# Side-chain swaps in a minibinder against a DUF1896 family protein

The surface this binder covers on its target, a DUF1896 family protein from Bacteroidales, is made of helices and neighbouring loops. The helices carry many glutamates with hydrophobic side chains among them, while the loops offer small residues, charged groups and exposed backbone. The binder, 81 residues long, meets this surface with its second and third helices and its C-terminal loop.

Target sequence: MVHSKYYKELKQYLEDYHPNLVKDEEFITTRSELAQETFIECSREGMNIEECQNEVNEVLYSGLHFSLYQLVEDIIEEMNLSFSDKDKFIMQMFLLIQPIAEKYKLDDNFERTSEYDKLYTEISQHINQYIKDYELQ

Starting binder sequence: SDSDAELLVKIKKYQAEIRKLKKQIAKRKSKIAERFGKALERAGQDLIDAEDDPEGRKEKVDKASRLIKQAQFALENAKDN

A model of the two together, with the target as the first chain:
């Protein structure tokens, strides 16, 4: 199957920010098709290329603006620790903290809520405890 | 596996889901909801077509299912602009 540029852009974004979704081909293909349809619709409505691209991006990334993976990465980067394989550790922590994150609605507005700071603190404390437990053993 | 009887049941199920999602979209009053609303109308037409097209039924039902999932995800997670 020939993949559109929107498929490739979305897949790259998911690899960076939502690795749990990167293997969901149905999600990626369907969303990229909707993005293509949006561009055509906007063009027919008389929008210029920049306006069409903005509408496409709204559809393509809808519901994906908050990244729990990026939050975990940010927390680990702030620790300024030396890791043999930092990317592997980040992924391990991302998976480890899923039960904590399940308590929150991680929608496009989440970073603007007071619950963001609560989640940040909970994740940071959990990762610190994990690191401490391995040093003590 | 999907028999004809199972596909016809899925058609009725997905038609009900589209009606529910259209109500949610009408309350939202957002451009993103309108874009997904148009996609749901196409899914609704695919389901109508699938009732009378035994050979294309599975493909049309599967496509409608995928569009419903996308609309559900977006309505649950997207911020209105």

All structures and binding outcomes here are computed predictions, not laboratory measurements. Each variant makes one swap in the current lead, the best design so far, and is compared with it. Swaps always refer to binder residues.

## E76F

Under E76F, the predicted affinity drops below that of the starting design. E76, in helix 3, makes a backbone hydrogen bond to target K105. The phenylalanine variant cannot be placed reliably on the target, so there are no new contacts to explain the decline. The starting design remains the current lead.

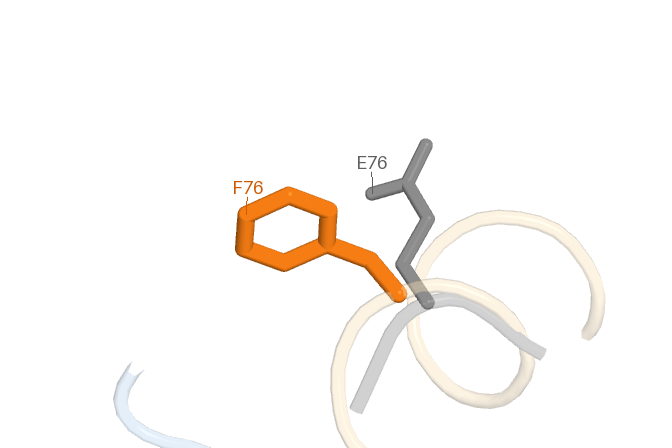
Close-up of E76F, with the old side chain gray and the new one orange; target residues, blue in other close-ups, are too distant to appear. Here and below, any dashes link polar atoms that lie close in one sampled model; the discussion ignores those that don't recur across predictions.

## I32V

The prediction for I32V is an improvement over the current lead. In helix 2, isoleucine rests against target E58 and V59, whereas valine reaches only E58. Nearby, binder F36 gains contact with target V59, and binder R35 with target T38. Removing a little bulk may let these neighbours settle closer. I32V is carried forward.

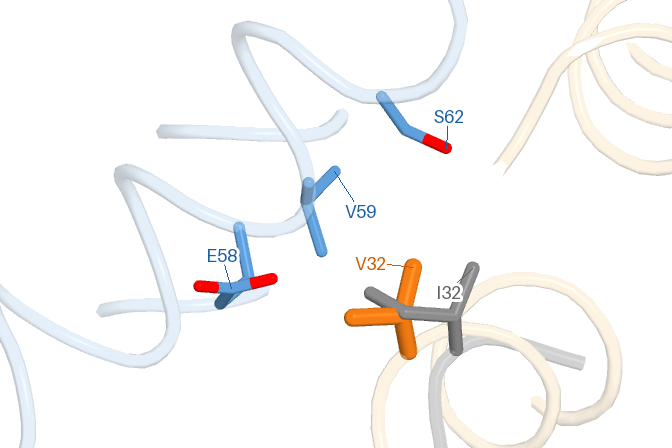
I32V beside target E58, V59 and S62.

## K79P

With K79P, binding is expected to increase relative to the current lead. The lysine, in the C-terminal loop, lies against target D108 and makes a backbone hydrogen bond to it. Proline instead touches target D107 and N109, while binder R66 and A78 regain contact with target T30 and S62, respectively. Proline restricts the backbone and may hold the loop in a suitable shape. K79P joins I32V.

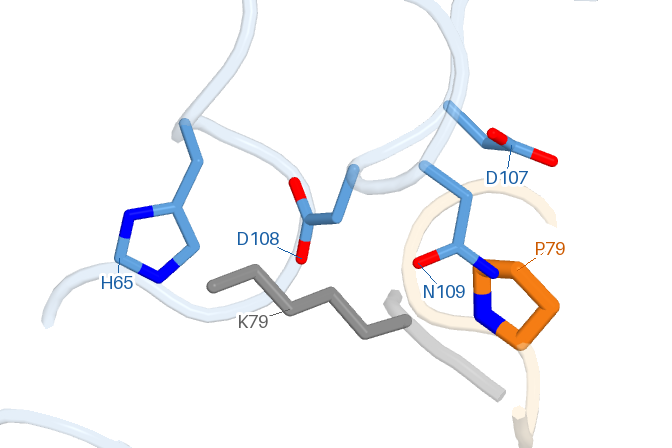
K79P with target H65, D107, D108 and N109.

## R35F

Against the target, the R35F form is predicted to perform far worse than the current lead. From helix 2, arginine forms salt bridges with target E41, E45 and E55 and lies across T38 and V59. Phenylalanine touches target T38, E41 and C42 but has no charge to offer this acidic patch.

Binder K31 and K38 pick up salt bridges, but binder R42 loses its bridge to target E41, binder F36 loses packing, and binder E34 comes near the like-charged target E45. Poorer charge pairing probably explains much of the loss. R35 stays.

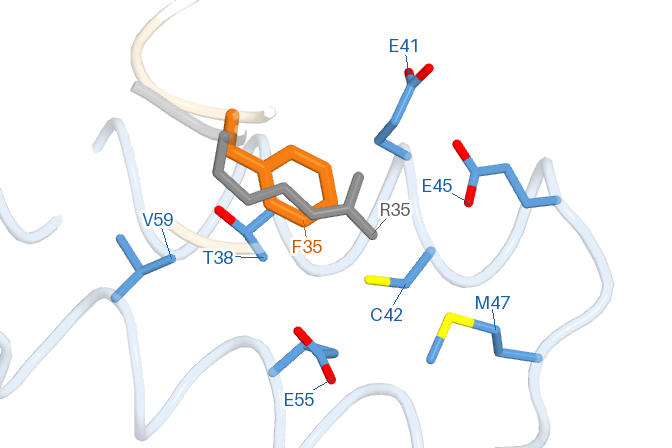
R35F among target residues including T38, E41, C42, E45 and E55.

## F73W

Once F73W is introduced, the modelled interaction weakens sharply. Either ring at this helix 3 position contacts target F27, G63 and L64. Elsewhere, binder F36 loses target V59 and S62, and binder E76 loses its backbone hydrogen bond to target K105, although binder K31 gains a salt bridge to target E55. The larger ring may nudge the binder out of position. F73 is retained.

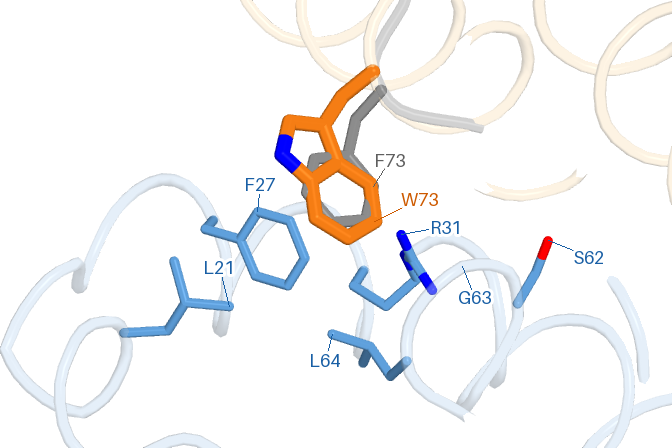
F73W with nearby target residues, including F27, G63 and L64.

## L67R

Under L67R, the computed affinity hardly moves. Leucine in helix 3 leans on target L34. Arginine preserves that contact and adds salt bridges to target E33 and E37. Such bridges may only repay the cost of shedding water and ordering a flexible side chain, so extra contacts need not mean a better design. The current lead is unchanged.

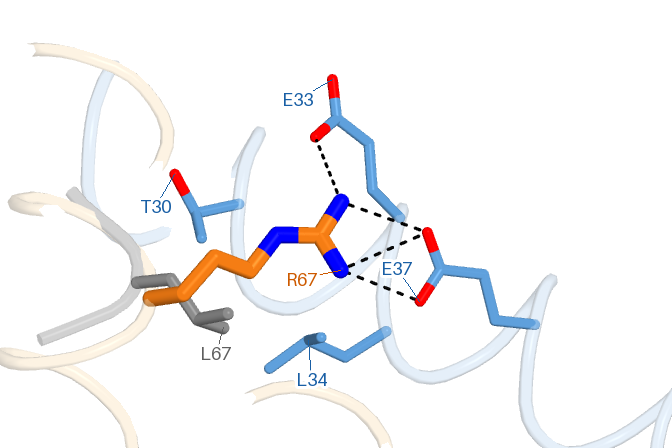
L67R near target T30, E33, L34 and E37.

## F36L

For F36L, the prediction is a decline from the current lead. The helix 2 phenylalanine spans target L34, V59 and S62, while leucine only grazes L34. Binder V32 gains contact with target S62, and binder K31 a salt bridge to target E55, apparently without compensating. Leucine is hydrophobic too, but it seems to lack the reach to cover this patch. F36 stays.

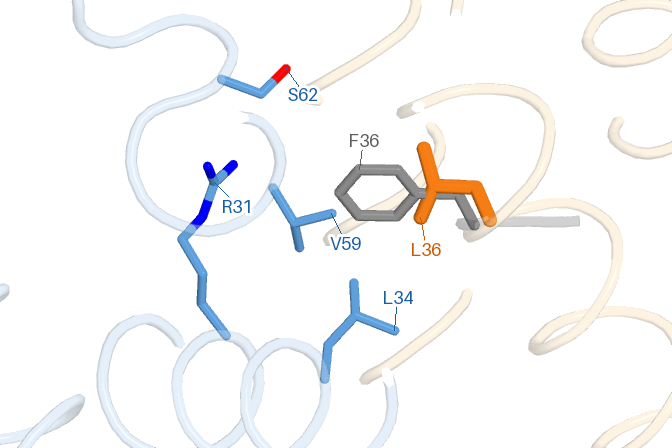
F36L with target R31, L34, V59 and S62.

## N77H

With N77H, binding is expected to stay about level with the current lead. At the end of helix 3, both residues sit against target G63 and form a backbone-to-backbone hydrogen bond with target D108. That bond does not involve the side chain, which may explain the tolerance. Binder F36 loses contact with target S62 at no clear cost. The swap is not kept.

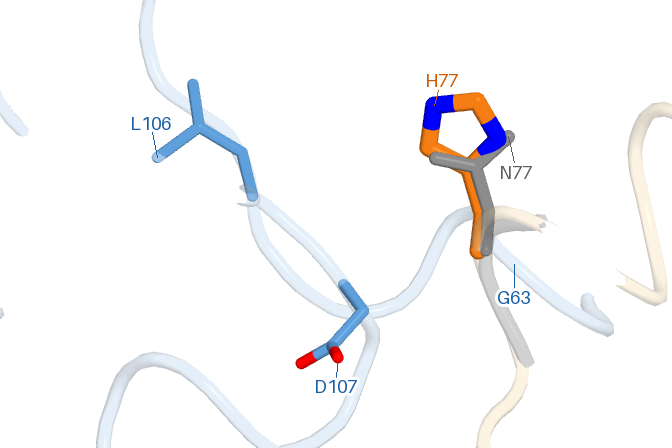
N77H beside target G63, L106 and D107.

## A78Q

The A78Q form is predicted to perform on a par with the current lead. The loop alanine rests on target S62, whereas glutamine merely brushes target K105 and D107. Binder P79 gains contact with target D108, and binder E76 loses its backbone hydrogen bond to target K105. These small changes may cancel out, and A78 remains.

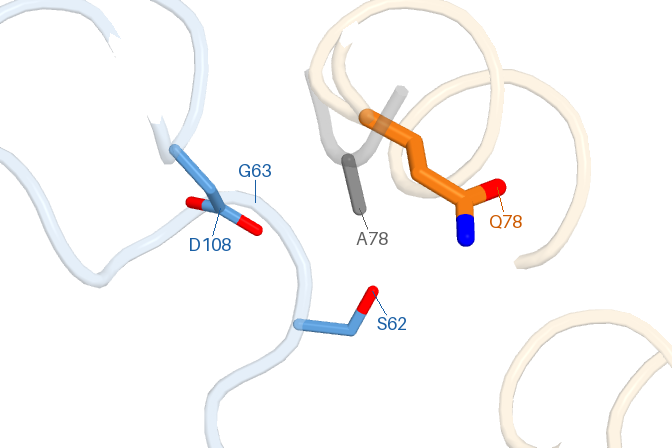
A78Q near target S62, G63 and D108.

## L67I

Once L67I is introduced, the modelled interaction strengthens. Both isomers lie against target L34, so the contacts do not explain the gain. Isoleucine branches closer to the backbone and might fit the same space differently, but that is conjecture. The current lead now carries I32V/L67I/K79P.

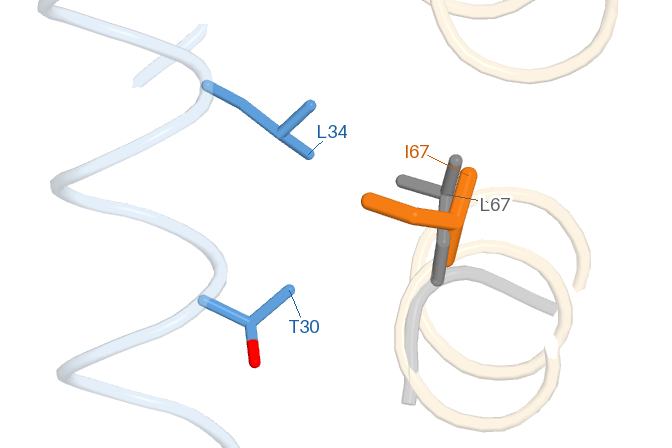
L67I next to target T30 and L34.

## D80N

Under D80N, the predicted affinity moves downward. Aspartate in the C-terminal loop makes a backbone hydrogen bond to target N109, which asparagine only skims. Binder P79 gains contact with target D108, while binder R42 stops packing against target E37. Although the two side chains are similar in size, removing the charge may shift the loop enough to break the bond. D80 is retained.

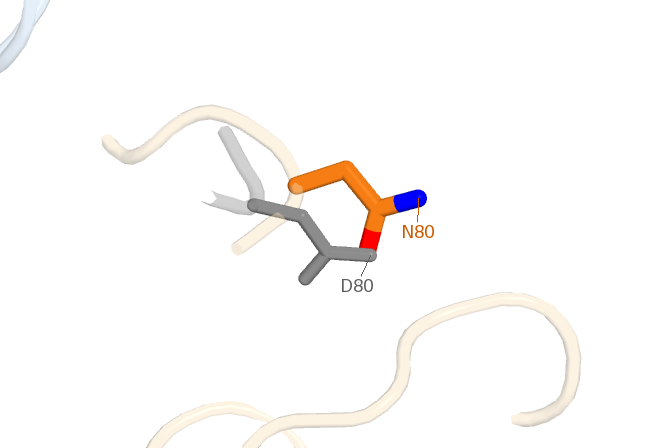
D80N, with no target residue near enough to be drawn.

## I67M

The prediction for I67M shows no real departure from the current lead. Methionine keeps isoleucine's contact with target L34 and extends to T30. Binder R35 gains packing against target E55, but binder Q70 loses it against target L34, perhaps an even trade. Since an unbranched chain does about as well, branching does not seem essential here. I67 stays.

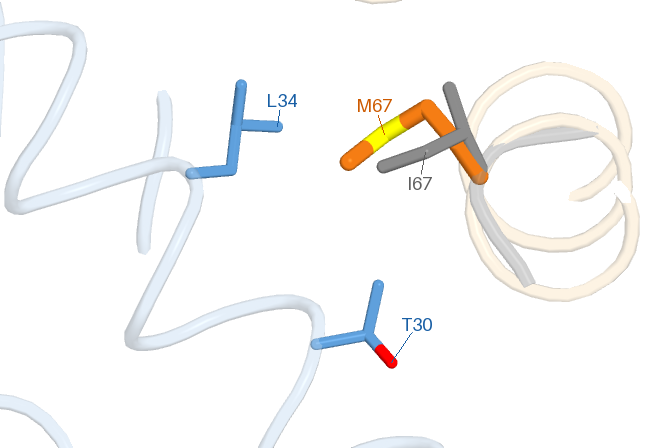
I67M beside target T30 and L34.

## Q70L

With Q70L, binding is expected to decrease relative to the current lead. This helix 3 glutamine nestles among target F27, T30, R31 and L34, hydrogen bonding to R31 and to the backbone of F27. Leucine still touches target F27, T30 and R31 but can make neither bond. Binder F36, R42 and I67 also lose packing, though binder R66 gains a hydrogen bond to target T30. The site appears to need polar bonding as well as bulk, and Q70 is kept.

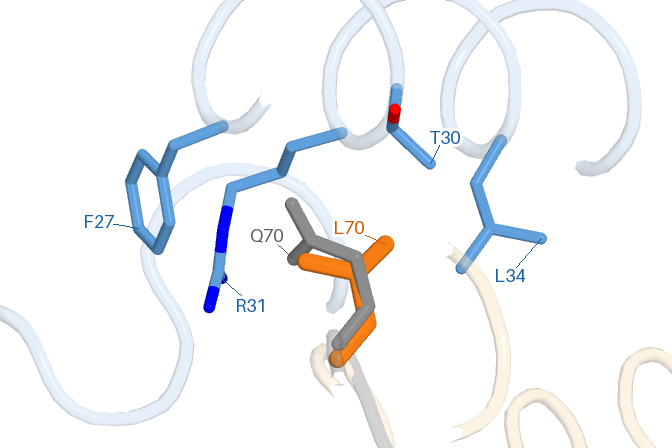
Q70L among target F27, T30, R31 and L34.

## F73W alongside I67

Made in a current lead that now contains I67, the F73W form is predicted to perform worse than that lead. Tryptophan again meets the same target residues as phenylalanine, F27, G63 and L64, and binder R66 adds a hydrogen bond to target T30. These contacts leave the decline unexplained, but losses in both backgrounds suggest that the smaller ring fits better. F73 stays.

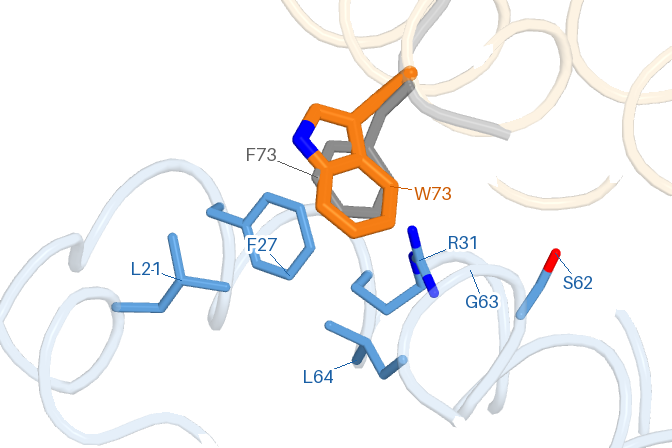
F73W with target L21, F27, R31, S62, G63 and L64.

## F36E

Once F36E is introduced, the predicted interaction weakens greatly. Phenylalanine covers target L34, V59 and S62, but the glutamate variant has no dependable bound structure to inspect. A likely cause is that it replaces a broad ring with a negative charge at a largely hydrophobic spot on an already acidic surface. The swap is dropped.

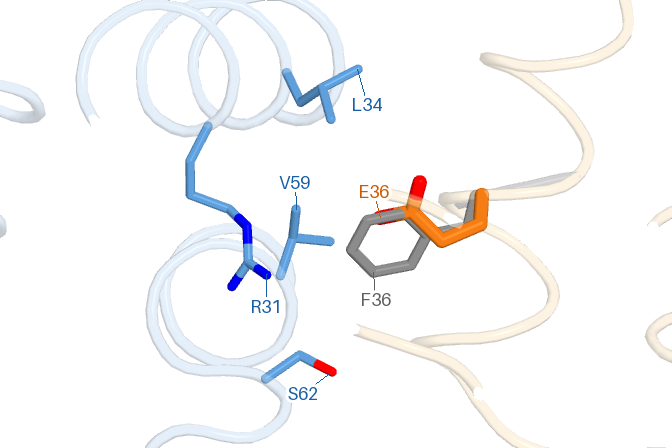
F36E laid onto the earlier design's pose, with target R31, L34, V59 and S62.

## Q70E

Under Q70E, the computed affinity falls steeply. Glutamate touches target F27, T30 and L34 and forms a salt bridge with target R31, but the hydrogen bond to the F27 backbone disappears. Binder A78, P79 and D80 also lose their interactions with target S62, D107 and N109, respectively, despite some new contacts by binder R66 and P79.

Glutamine's amide can donate a hydrogen bond, which the side chains of leucine and charged glutamate cannot. That may underlie both declines, with a partly buried charge adding to the cost here. Q70 remains.

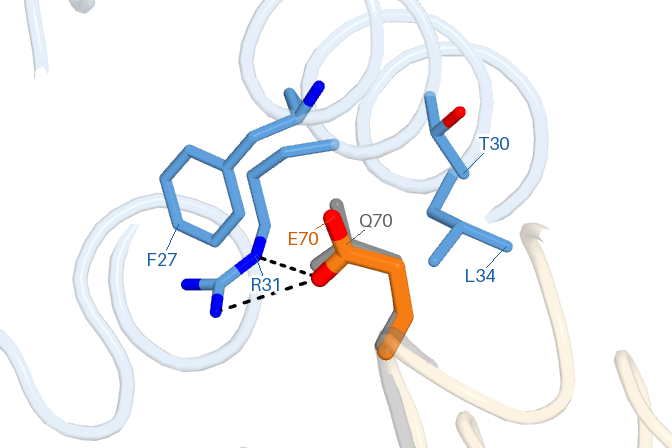
Q70E surrounded by target F27, T30, R31 and L34.

## A74I

For A74I, the prediction is an improvement over the current lead. Alanine in helix 3 scarcely reaches target S62, whereas isoleucine packs against it. Binder F36 trades target S62 for target R31, binder E76 gains a salt bridge to target K105, and binder R42 loses packing against target E37. The larger side chain plausibly fills space that alanine leaves empty. A74I is carried forward.

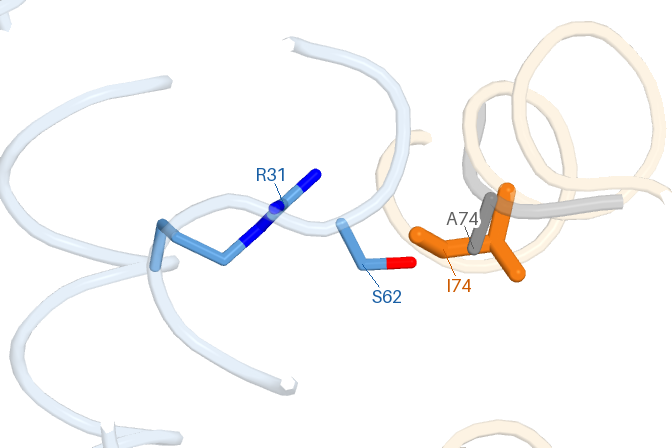
A74I near target R31 and S62.

## V32F

With V32F, binding is expected to decrease relative to the current lead. Valine touches only target E58, while phenylalanine spreads over E58, V59 and S62, so lost contact is not the explanation. Both isoleucine and phenylalanine reach target V59 and both rank below valine, which suggests that extra bulk crowds this spot. V32 is kept.

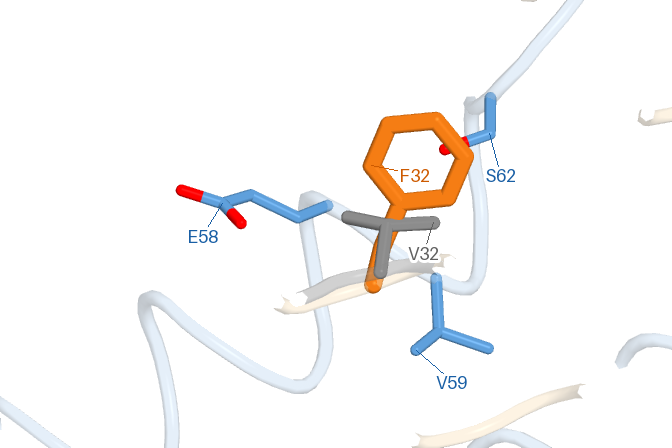
V32F beside target E58, V59 and S62.

## The resulting design: I32V/L67I/A74I/K79P

The best design overall carries I32V/L67I/A74I/K79P. It is predicted to bind far better than the starting design, and its interface is modelled with confidence.

Final binder sequence: SDSDAELLVKIKKYQAEIRKLKKQIAKRKSKVAERFGKALERAGQDLIDAEDDPEGRKEKVDKASRIIKQAQFILENAPDN

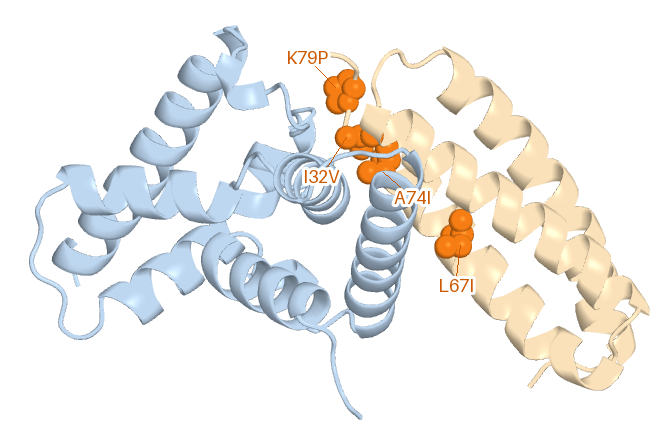
The final complex, with the target pale blue, the binder pale orange and the side chains that differ from the start as orange spheres.

## What this target wants from a binder

On binder helix 2, the predictions favor arginine at 35, facing target E41, E45 and E55, and phenylalanine at 36, covering target L34 and V59. Binder K31, K38 and R42 add salt bridges to the acidic surface, though no swap tests them. Position 32 does best with the compact valine.

On helix 3, they favor glutamine at 70, hydrogen bonded to target R31 and the F27 backbone, and phenylalanine at 73, against target F27, G63 and L64. Isoleucine suits 74, and isoleucine or methionine suits 67. Toward the binder's C-terminus, glutamate at 76, proline at 79 and aspartate at 80 are preferred along the target loop from K105 to N109, while 77 tolerates histidine and 78 glutamine.

The swaps to avoid, by these predictions, are those that remove the positive charge at 35, shrink or charge the side chain at 36, replace the amide at 70, or add bulk at 32 or 73. Matching each site's size and polarity appears to matter more than simply adding contacts.